Interviewer: A tryptophan stands out at one end of this helical site on the flagellar protein FliT, from Pseudomonadota. The target sequence is: MGAPQVIANYESLSALTGQMLEAAKDGEWDQLISIEQQCSELVAAMKLLDAETMLDEAANQLKKQLISKILSEDAEIRKRVQTWMSQLELSMQSNRQEQRLLHAYGA

The starting minibinder, 84 residues long, is: DEKEFEELLKQLEKLKKEAIELIKEIKENGPDDEDAKLKRRIAKAILGHVYIVFEIFGLDGDLEELEEALEELEEEEEEAKKKK

How do they meet?

Designer: Every structure and binding change here comes from a computational model of the interface, not from measurement. The binder's first two helices lie along the target, and the second contacts that tryptophan, Trp84. Each variant carries substitutions in the binder and is compared with the parent, the best design so far.

Interviewer: What is your verdict on Leu8Phe, Glu18Leu and Asp35Pro?

Designer: Very unfavourable; predicted binding falls sharply, and no reliable complex emerges. In the parent, helix 1's Leu8 rests on target Lys64, Ser68 and Leu71, and Glu18 pairs with target Arg78, which leucine cannot do. Proline might also disturb helix 2, where Asp35 touches target Leu88.

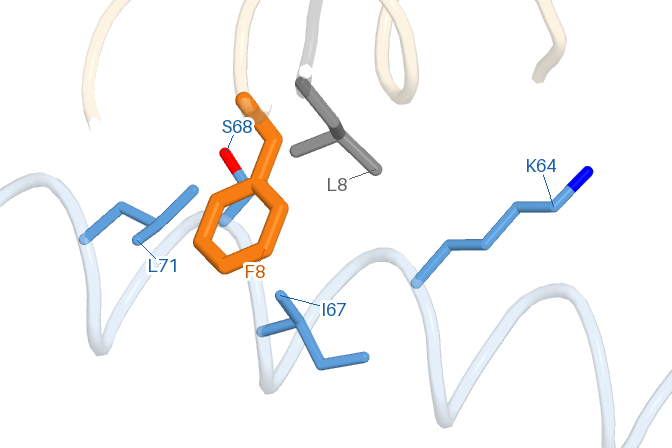
Leu8Phe laid onto the parent's pose near target Lys64, Ile67, Ser68 and Leu71, with the old side chain gray, the new orange and target residues blue. The close-ups each come from a single predicted structure, whose polar contacts are dashed; the text goes by what most predictions agree on, which may be fewer bonds.

Interviewer: What would you expect from Ile26Leu with Phe57Trp?

Designer: Probably weaker binding. In helix 1, Leu26 only grazes target Met85, which isoleucine sits against. In helix 2, Trp57 meets target Ile67 just as phenylalanine does, so its bulk adds no partner.

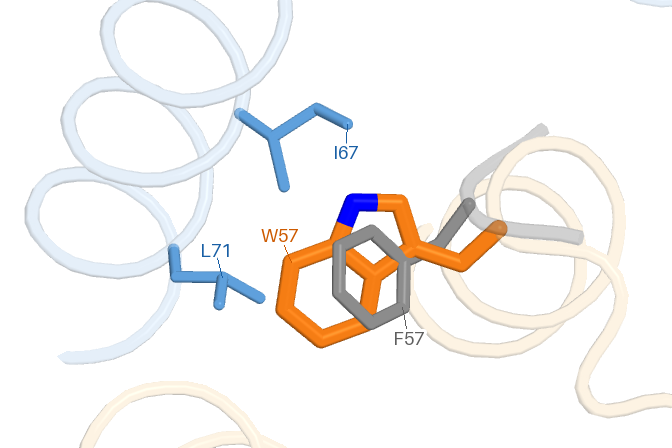
Phe57Trp with target Ile67 and Leu71.

Interviewer: Does the Lys39Leu, Glu55Ile variant bind more tightly?

Designer: Yes, it is predicted to, and it becomes the parent. Both sit in helix 2. Leu39 keeps lysine's contacts with target Trp84 and Met85 and adds Leu88. Ile55 trades a salt bridge with target Lys47 for contact with Val43. Swapping charges for hydrocarbon plausibly suits these greasy patches, though the credit cannot be divided.

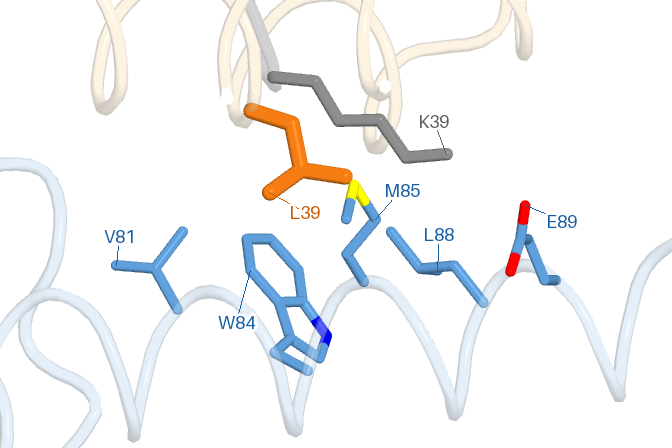
Lys39Leu with target Val81, Trp84, Met85, Leu88 and Glu89.

Interviewer: Assume Glu25Met, Ile42Leu and His49Tyr. Is binding predicted to drop?

Designer: Yes, steeply, leaving no trustworthy pose. In the parent, helix 1's Glu25 touches target Met85, and helix 2's Ile42 fits against target Trp29, Val81 and Trp84. Further along, His49 hydrogen-bonds to target Thr17 and Asp74. Tyrosine may be too long there, but any of the three could be responsible.

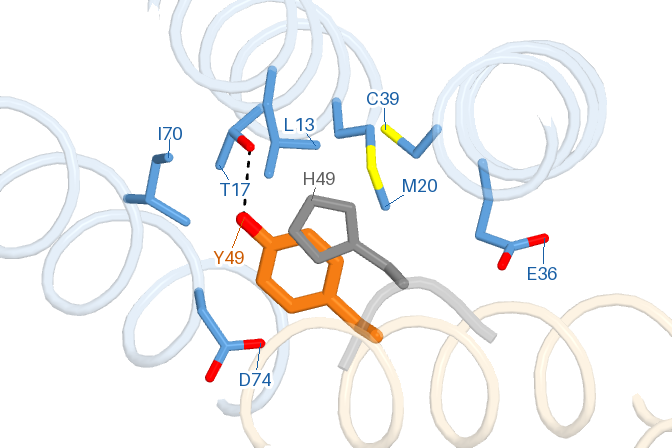
His49Tyr with target Thr17, Met20, Asp74 and their neighbours.

Interviewer: How do you judge Ile26Ala with Val53Ile?

Designer: Unfavourable; computed binding goes down. Ala26 loses hold of target Met85. Helix 2's Ile53 reaches target Leu71 and Asp74, where valine has only glancing contacts, but helix 1 loses contacts with target Lys64, which may outweigh that.

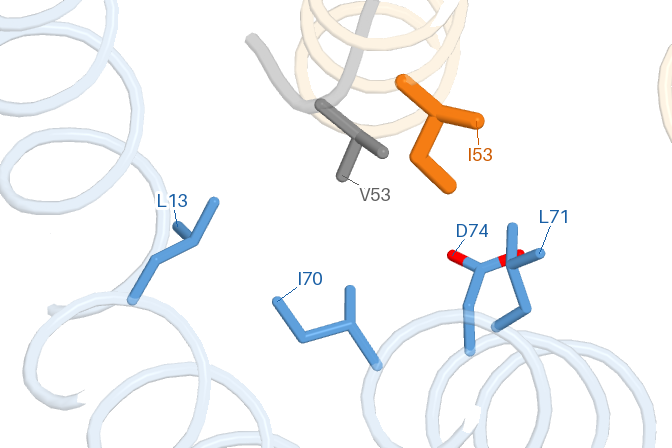
Val53Ile with target Leu13, Ile70, Leu71 and Asp74.

Interviewer: What should follow from Asn29Glu, Ile56Thr and Leu59Glu?

Designer: Likely weaker binding. Helix 1's Glu29 gains a salt bridge to target Arg96, while loop residue 59 loses its faint touch on target Ile67. Ile56, late in helix 2, nestles among target Tyr10, Leu13, Leu42, Val43 and Met46; threonine keeps only Tyr10. A hydroxyl probably suits that hydrophobic pocket poorly.

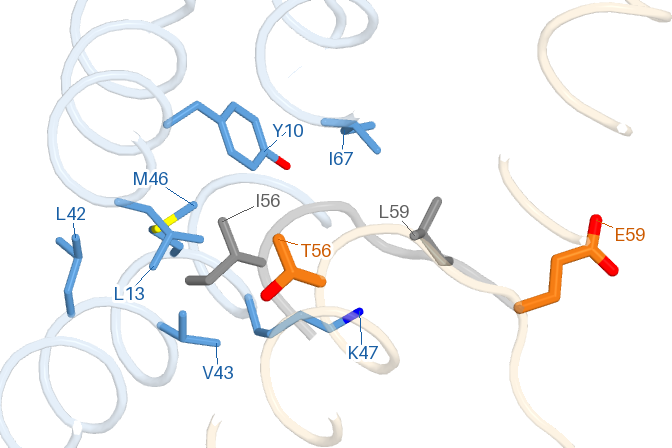
Ile56Thr and Leu59Glu with target Tyr10, Leu13, Val43, Met46, Ile67 and their neighbours.

Interviewer: Is binding tighter with His49Phe and Gly61Glu?

Designer: No, it is predicted to be far weaker, with no dependable pose. Phenylalanine cannot make histidine's hydrogen bonds to target Thr17 and Asp74. Gly61 has no stable target contact, which points toward position 49, although replacing a loop glycine could strain the binder itself.

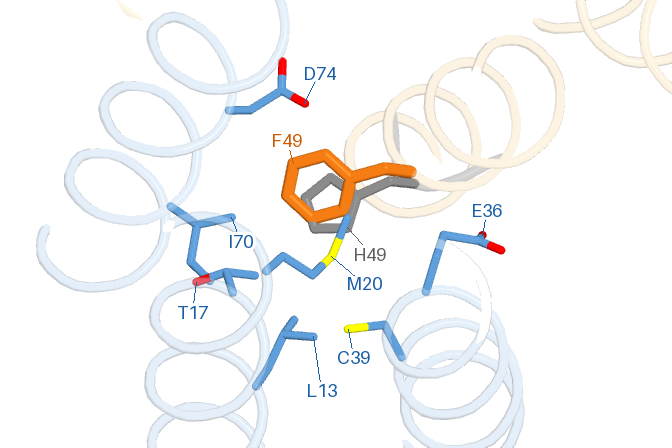
His49Phe with target Thr17, Met20, Asp74 and their neighbours.

Interviewer: Suppose Asp1Ser, Leu12Ala and Ile46His go in. Does predicted binding fall?

Designer: No, it rises, and this becomes the parent. Terminal Ser1 keeps a backbone hydrogen bond to target Lys64, and helix 1's Ala12 still touches target Leu71. In helix 2, position 46 turns from target Ile77 and Val81 to Arg78. Histidine may suit the polar neighbourhood of Arg78 and Asp74, though its effect is not isolated.

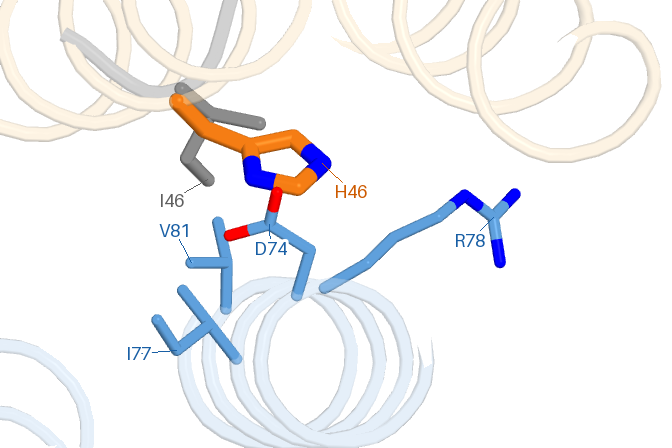
Ile46His with target Asp74, Ile77, Arg78 and Val81.

Interviewer: Your verdict on Leu15Arg, Glu25Lys and Gly48Lys?

Designer: Unfavourable; modelled binding declines. In helix 1, Arg15 keeps leucine's contacts with target Leu71, Asp74 and Ala75, and Lys25 stays on target Met85. Helix 2's Lys48 even adds a salt bridge to target Glu36. Binder Phe5 loses target Lys63 and Lys64, but the contacts offer no clear explanation.

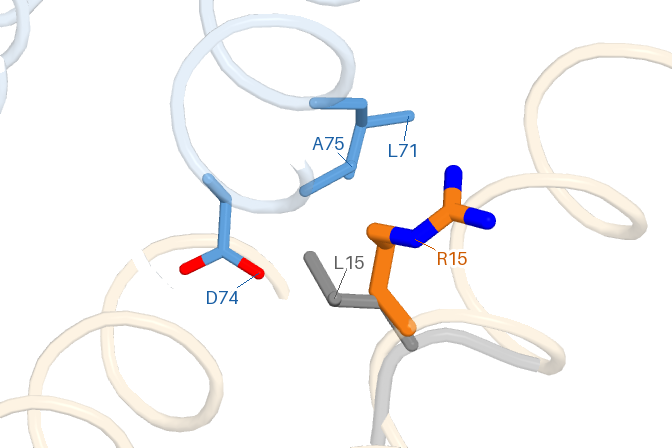
Leu15Arg with target Leu71, Asp74 and Ala75.

Interviewer: What do you expect of Ile52Asn with Ile56Val?

Designer: Weaker binding, probably. Helix 2's Ile52 covers target Leu13, Cys39, Ser40 and Val43. Asparagine hydrogen-bonds to target Glu36 and Ser40 but gives up Leu13 and Cys39, while Val56 loses target Leu42. Trimming both neighbours may sacrifice too much hydrophobic contact.

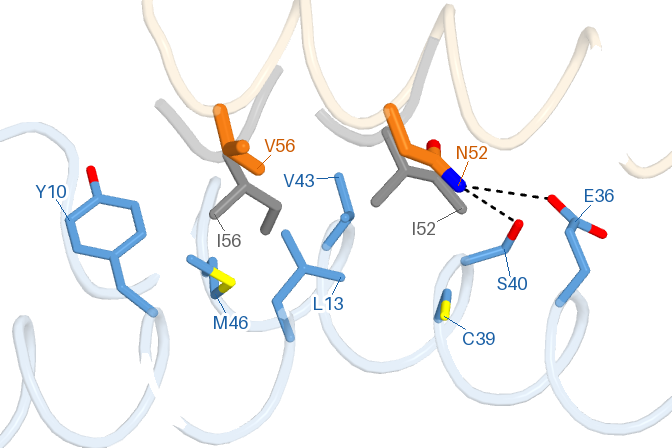
Ile56Val and Ile52Asn with target Tyr10, Leu13, Glu36, Cys39, Ser40, Val43 and Met46.

Interviewer: Does Leu38Ala with Val53Pro beat the parent?

Designer: No; predicted binding is much weaker, and the pose is uncertain. Helix 2's Leu38 bridges target Trp29 and Trp84, probably beyond alanine's reach. Val53 rests on target Ile70, and proline there could break the same helix.

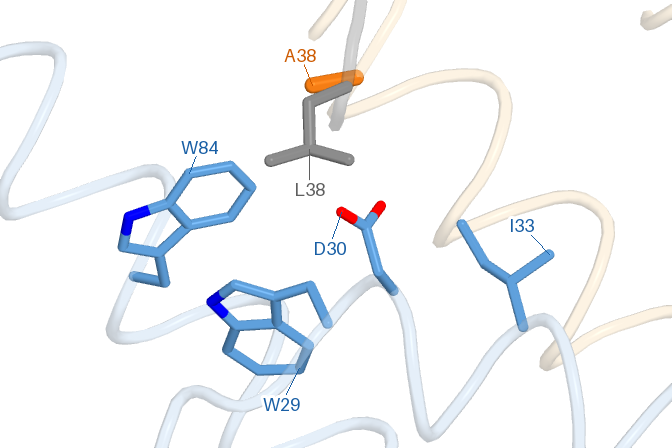
Leu38Ala with target Trp29, Asp30, Ile33 and Trp84.

Interviewer: With Gly48Met and Phe57Met, is a drop predicted?

Designer: No, binding is predicted to stay about level, so the parent stays. Phe57 by now touches target Tyr10, Leu13, Lys63, Leu66, Ile67 and Ile70; methionine keeps only Ile67. Met48 settles against target Glu36, which glycine only skims, and may compensate.

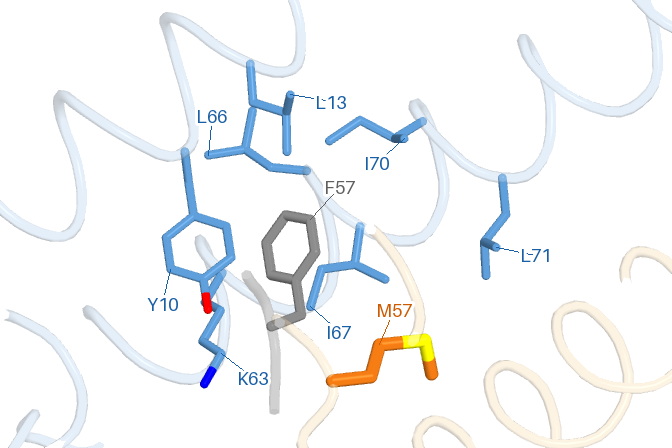
Phe57Met with target Tyr10, Leu13, Lys63, Leu66, Ile67, Ile70 and Leu71.

Interviewer: How would you rate Glu4Asn, Leu39Phe and Gly48Ala?

Designer: Strongly unfavourable; computed binding plunges. Early in helix 1, Asn4 forfeits glutamate's salt bridge to target Lys64. Phe39 keeps leucine's partners, and Ala48 touches target Glu36. Binder Val53, Ile56 and Phe57 all lose hydrophobic contacts, so the larger ring may shift helix 2, though that is conjecture.

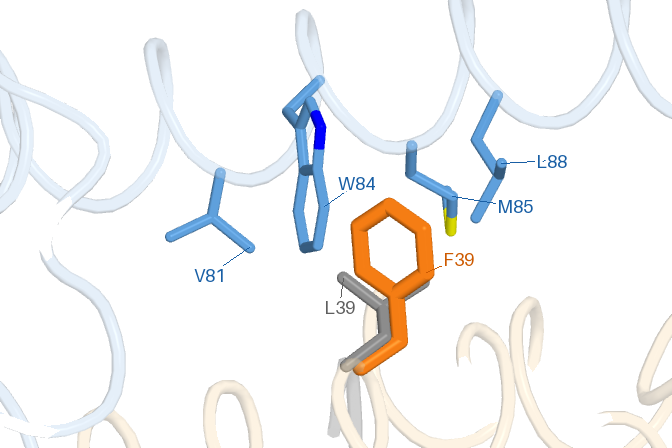
Leu39Phe with target Val81, Trp84, Met85 and Leu88.

Interviewer: What would Ala19Gln with Asp35Met do?

Designer: Expect weaker binding. Helix 1's Gln19 only brushes target Arg78, as alanine does, while Met35 keeps target Leu88 and adds Trp84. Elsewhere, binder Leu15 loses target Ala75, and binder His49 sits less snugly on target Asp74. These small shifts do not clearly explain the decline.

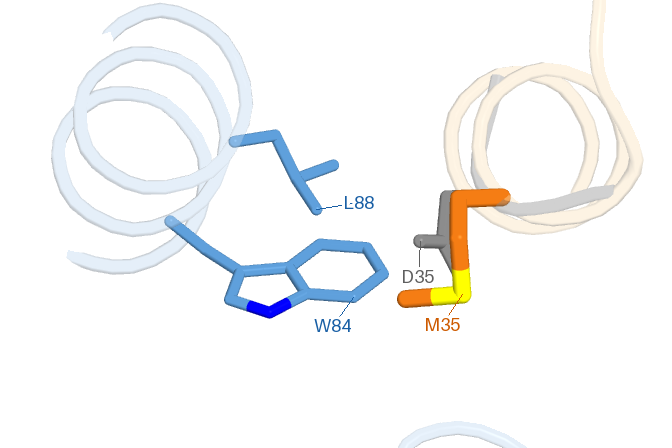
Asp35Met with target Trp84 and Leu88.

Interviewer: Does the Leu15Arg, Ile42Val, Ile56Val variant bind more tightly?

Designer: Yes, by prediction, and it becomes the parent. Arg15 hydrogen-bonds to the backbone of target Leu71. Val42 stays against both target tryptophans, exchanging Val81 for Ile33, and Val56 keeps its pocket apart from target Val43. Binder His46 takes over from His49 in hydrogen-bonding to target Asp74. Leu15Arg and Ile56Val each appeared in a poorer variant, so context seems to matter, and Ile42Val is never tried alone.

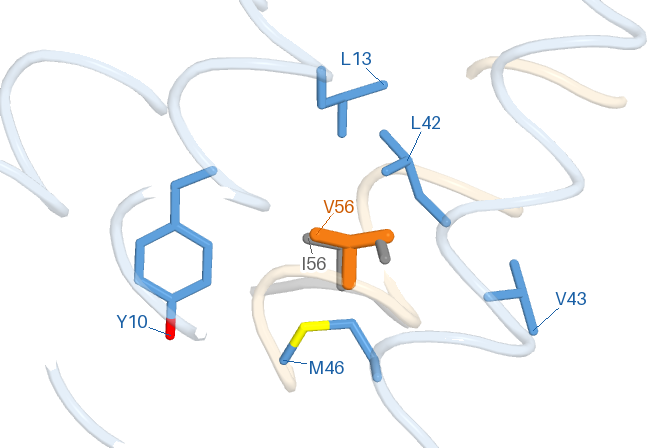
Ile56Val with target Tyr10, Leu13, Leu42, Val43 and Met46.

Interviewer: Assume Glu25Lys, Ile26Ala and Phe57Met. Does predicted binding drop?

Designer: Yes, it does. Lys25 still touches target Met85, and position 26 grazes it before and after. Met57 again keeps only target Ile67, this time without Met48's added contact, which might explain the difference. Yet every variant changing Ile26 fares worse, so that position may matter too.

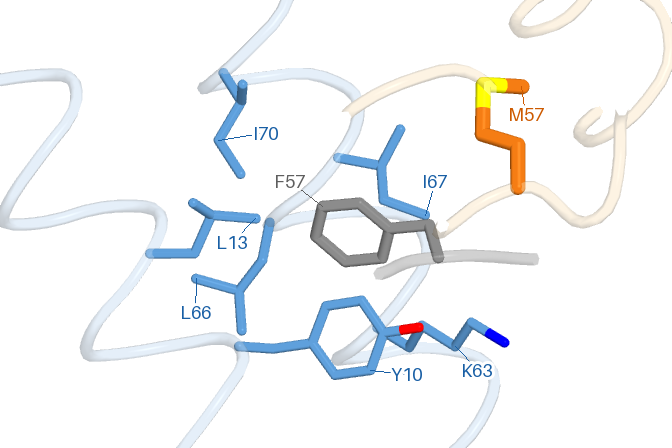
Phe57Met with target Tyr10, Leu13, Lys63, Leu66, Ile67 and Ile70.

Interviewer: What is the verdict on Ile52Asn, Phe57Met and Leu63Val?

Designer: Neutral; predicted binding is roughly flat, and the parent stays. Asn52 gives up target Leu13 and Cys39 but hydrogen-bonds to Glu36, and Met57 retains only target Ile67. Position 63, in helix 3, has no lasting target contact either way. Why the lost packing costs so little is unclear.

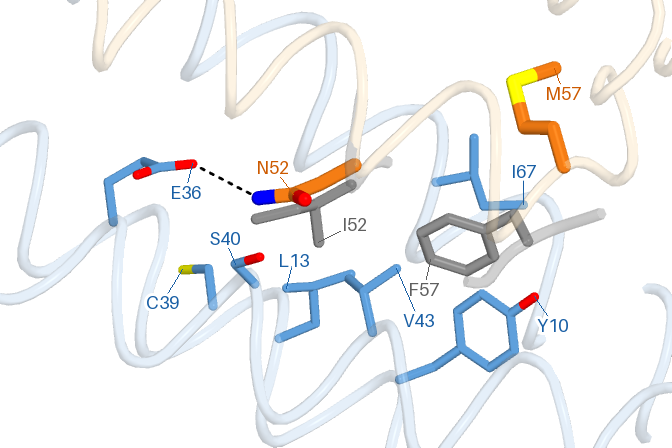
Ile52Asn and Phe57Met with target Tyr10, Leu13, Glu36, Cys39, Ser40, Val43 and Ile67.

Interviewer: What would you expect from Glu18Arg, His49Pro and Phe57Tyr?

Designer: Much weaker binding, probably, with no credible pose. Arg18 puts a positive charge where glutamate pairs with target Arg78. Pro49 cannot hydrogen-bond to target Thr17 and may kink helix 2, while Tyr57 brings a hydroxyl to a mostly hydrophobic pocket. Any could contribute.

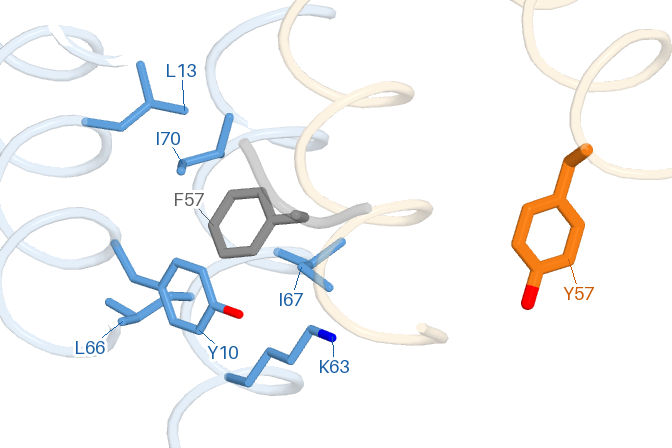
Phe57Tyr laid onto the parent's pose near target Tyr10, Leu13, Lys63, Leu66, Ile67 and Ile70.

Interviewer: Which design comes out best?

Designer: The one combining Asp1Ser, Leu12Ala, Leu15Arg, Lys39Leu, Ile42Val, Ile46His, Glu55Ile and Ile56Val. It is predicted to bind far better than the start, with a confidently modelled interface. Its sequence is: SEKEFEELLKQAEKRKKEAIELIKEIKENGPDDEDAKLLRRVAKAHLGHVYIVFIVFGLDGDLEELEEALEELEEEEEEAKKKK

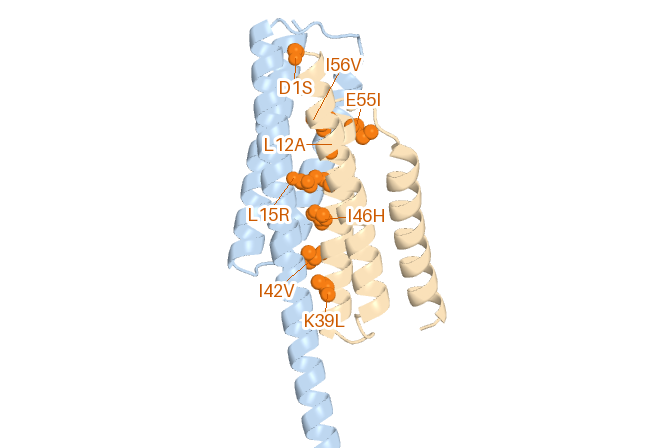
The final complex, with the target pale blue, the binder pale orange and side chains that differ from the start as orange spheres.

Interviewer: So what does this target want from a binder?

Designer: The predictions favour a second helix that is hydrophobic at both ends and polar in the middle. Binder Leu38, Leu39 and Val42 supply aliphatic side chains around target Trp29 and Trp84. At the other end, binder Ile52, Ile55, Val56 and Phe57 cover the surface around target Tyr10, Leu13, Val43 and Ile67, although methionine at 57 and asparagine at 52 are sometimes tolerated. Between them, binder His46 and His49 hydrogen-bond to target Asp74 and Thr17. On helix 1, the predictions favour glutamates at 4 and 18, facing target Lys64 and Arg78.

They disfavour replacing His49 or those glutamates, putting proline in helix 2, shrinking Leu38, changing Ile26 and making position 56 polar. Extra bulk or a new salt bridge is no guarantee of better predicted binding. Since the substitutions always come in groups, each of these preferences is an inference.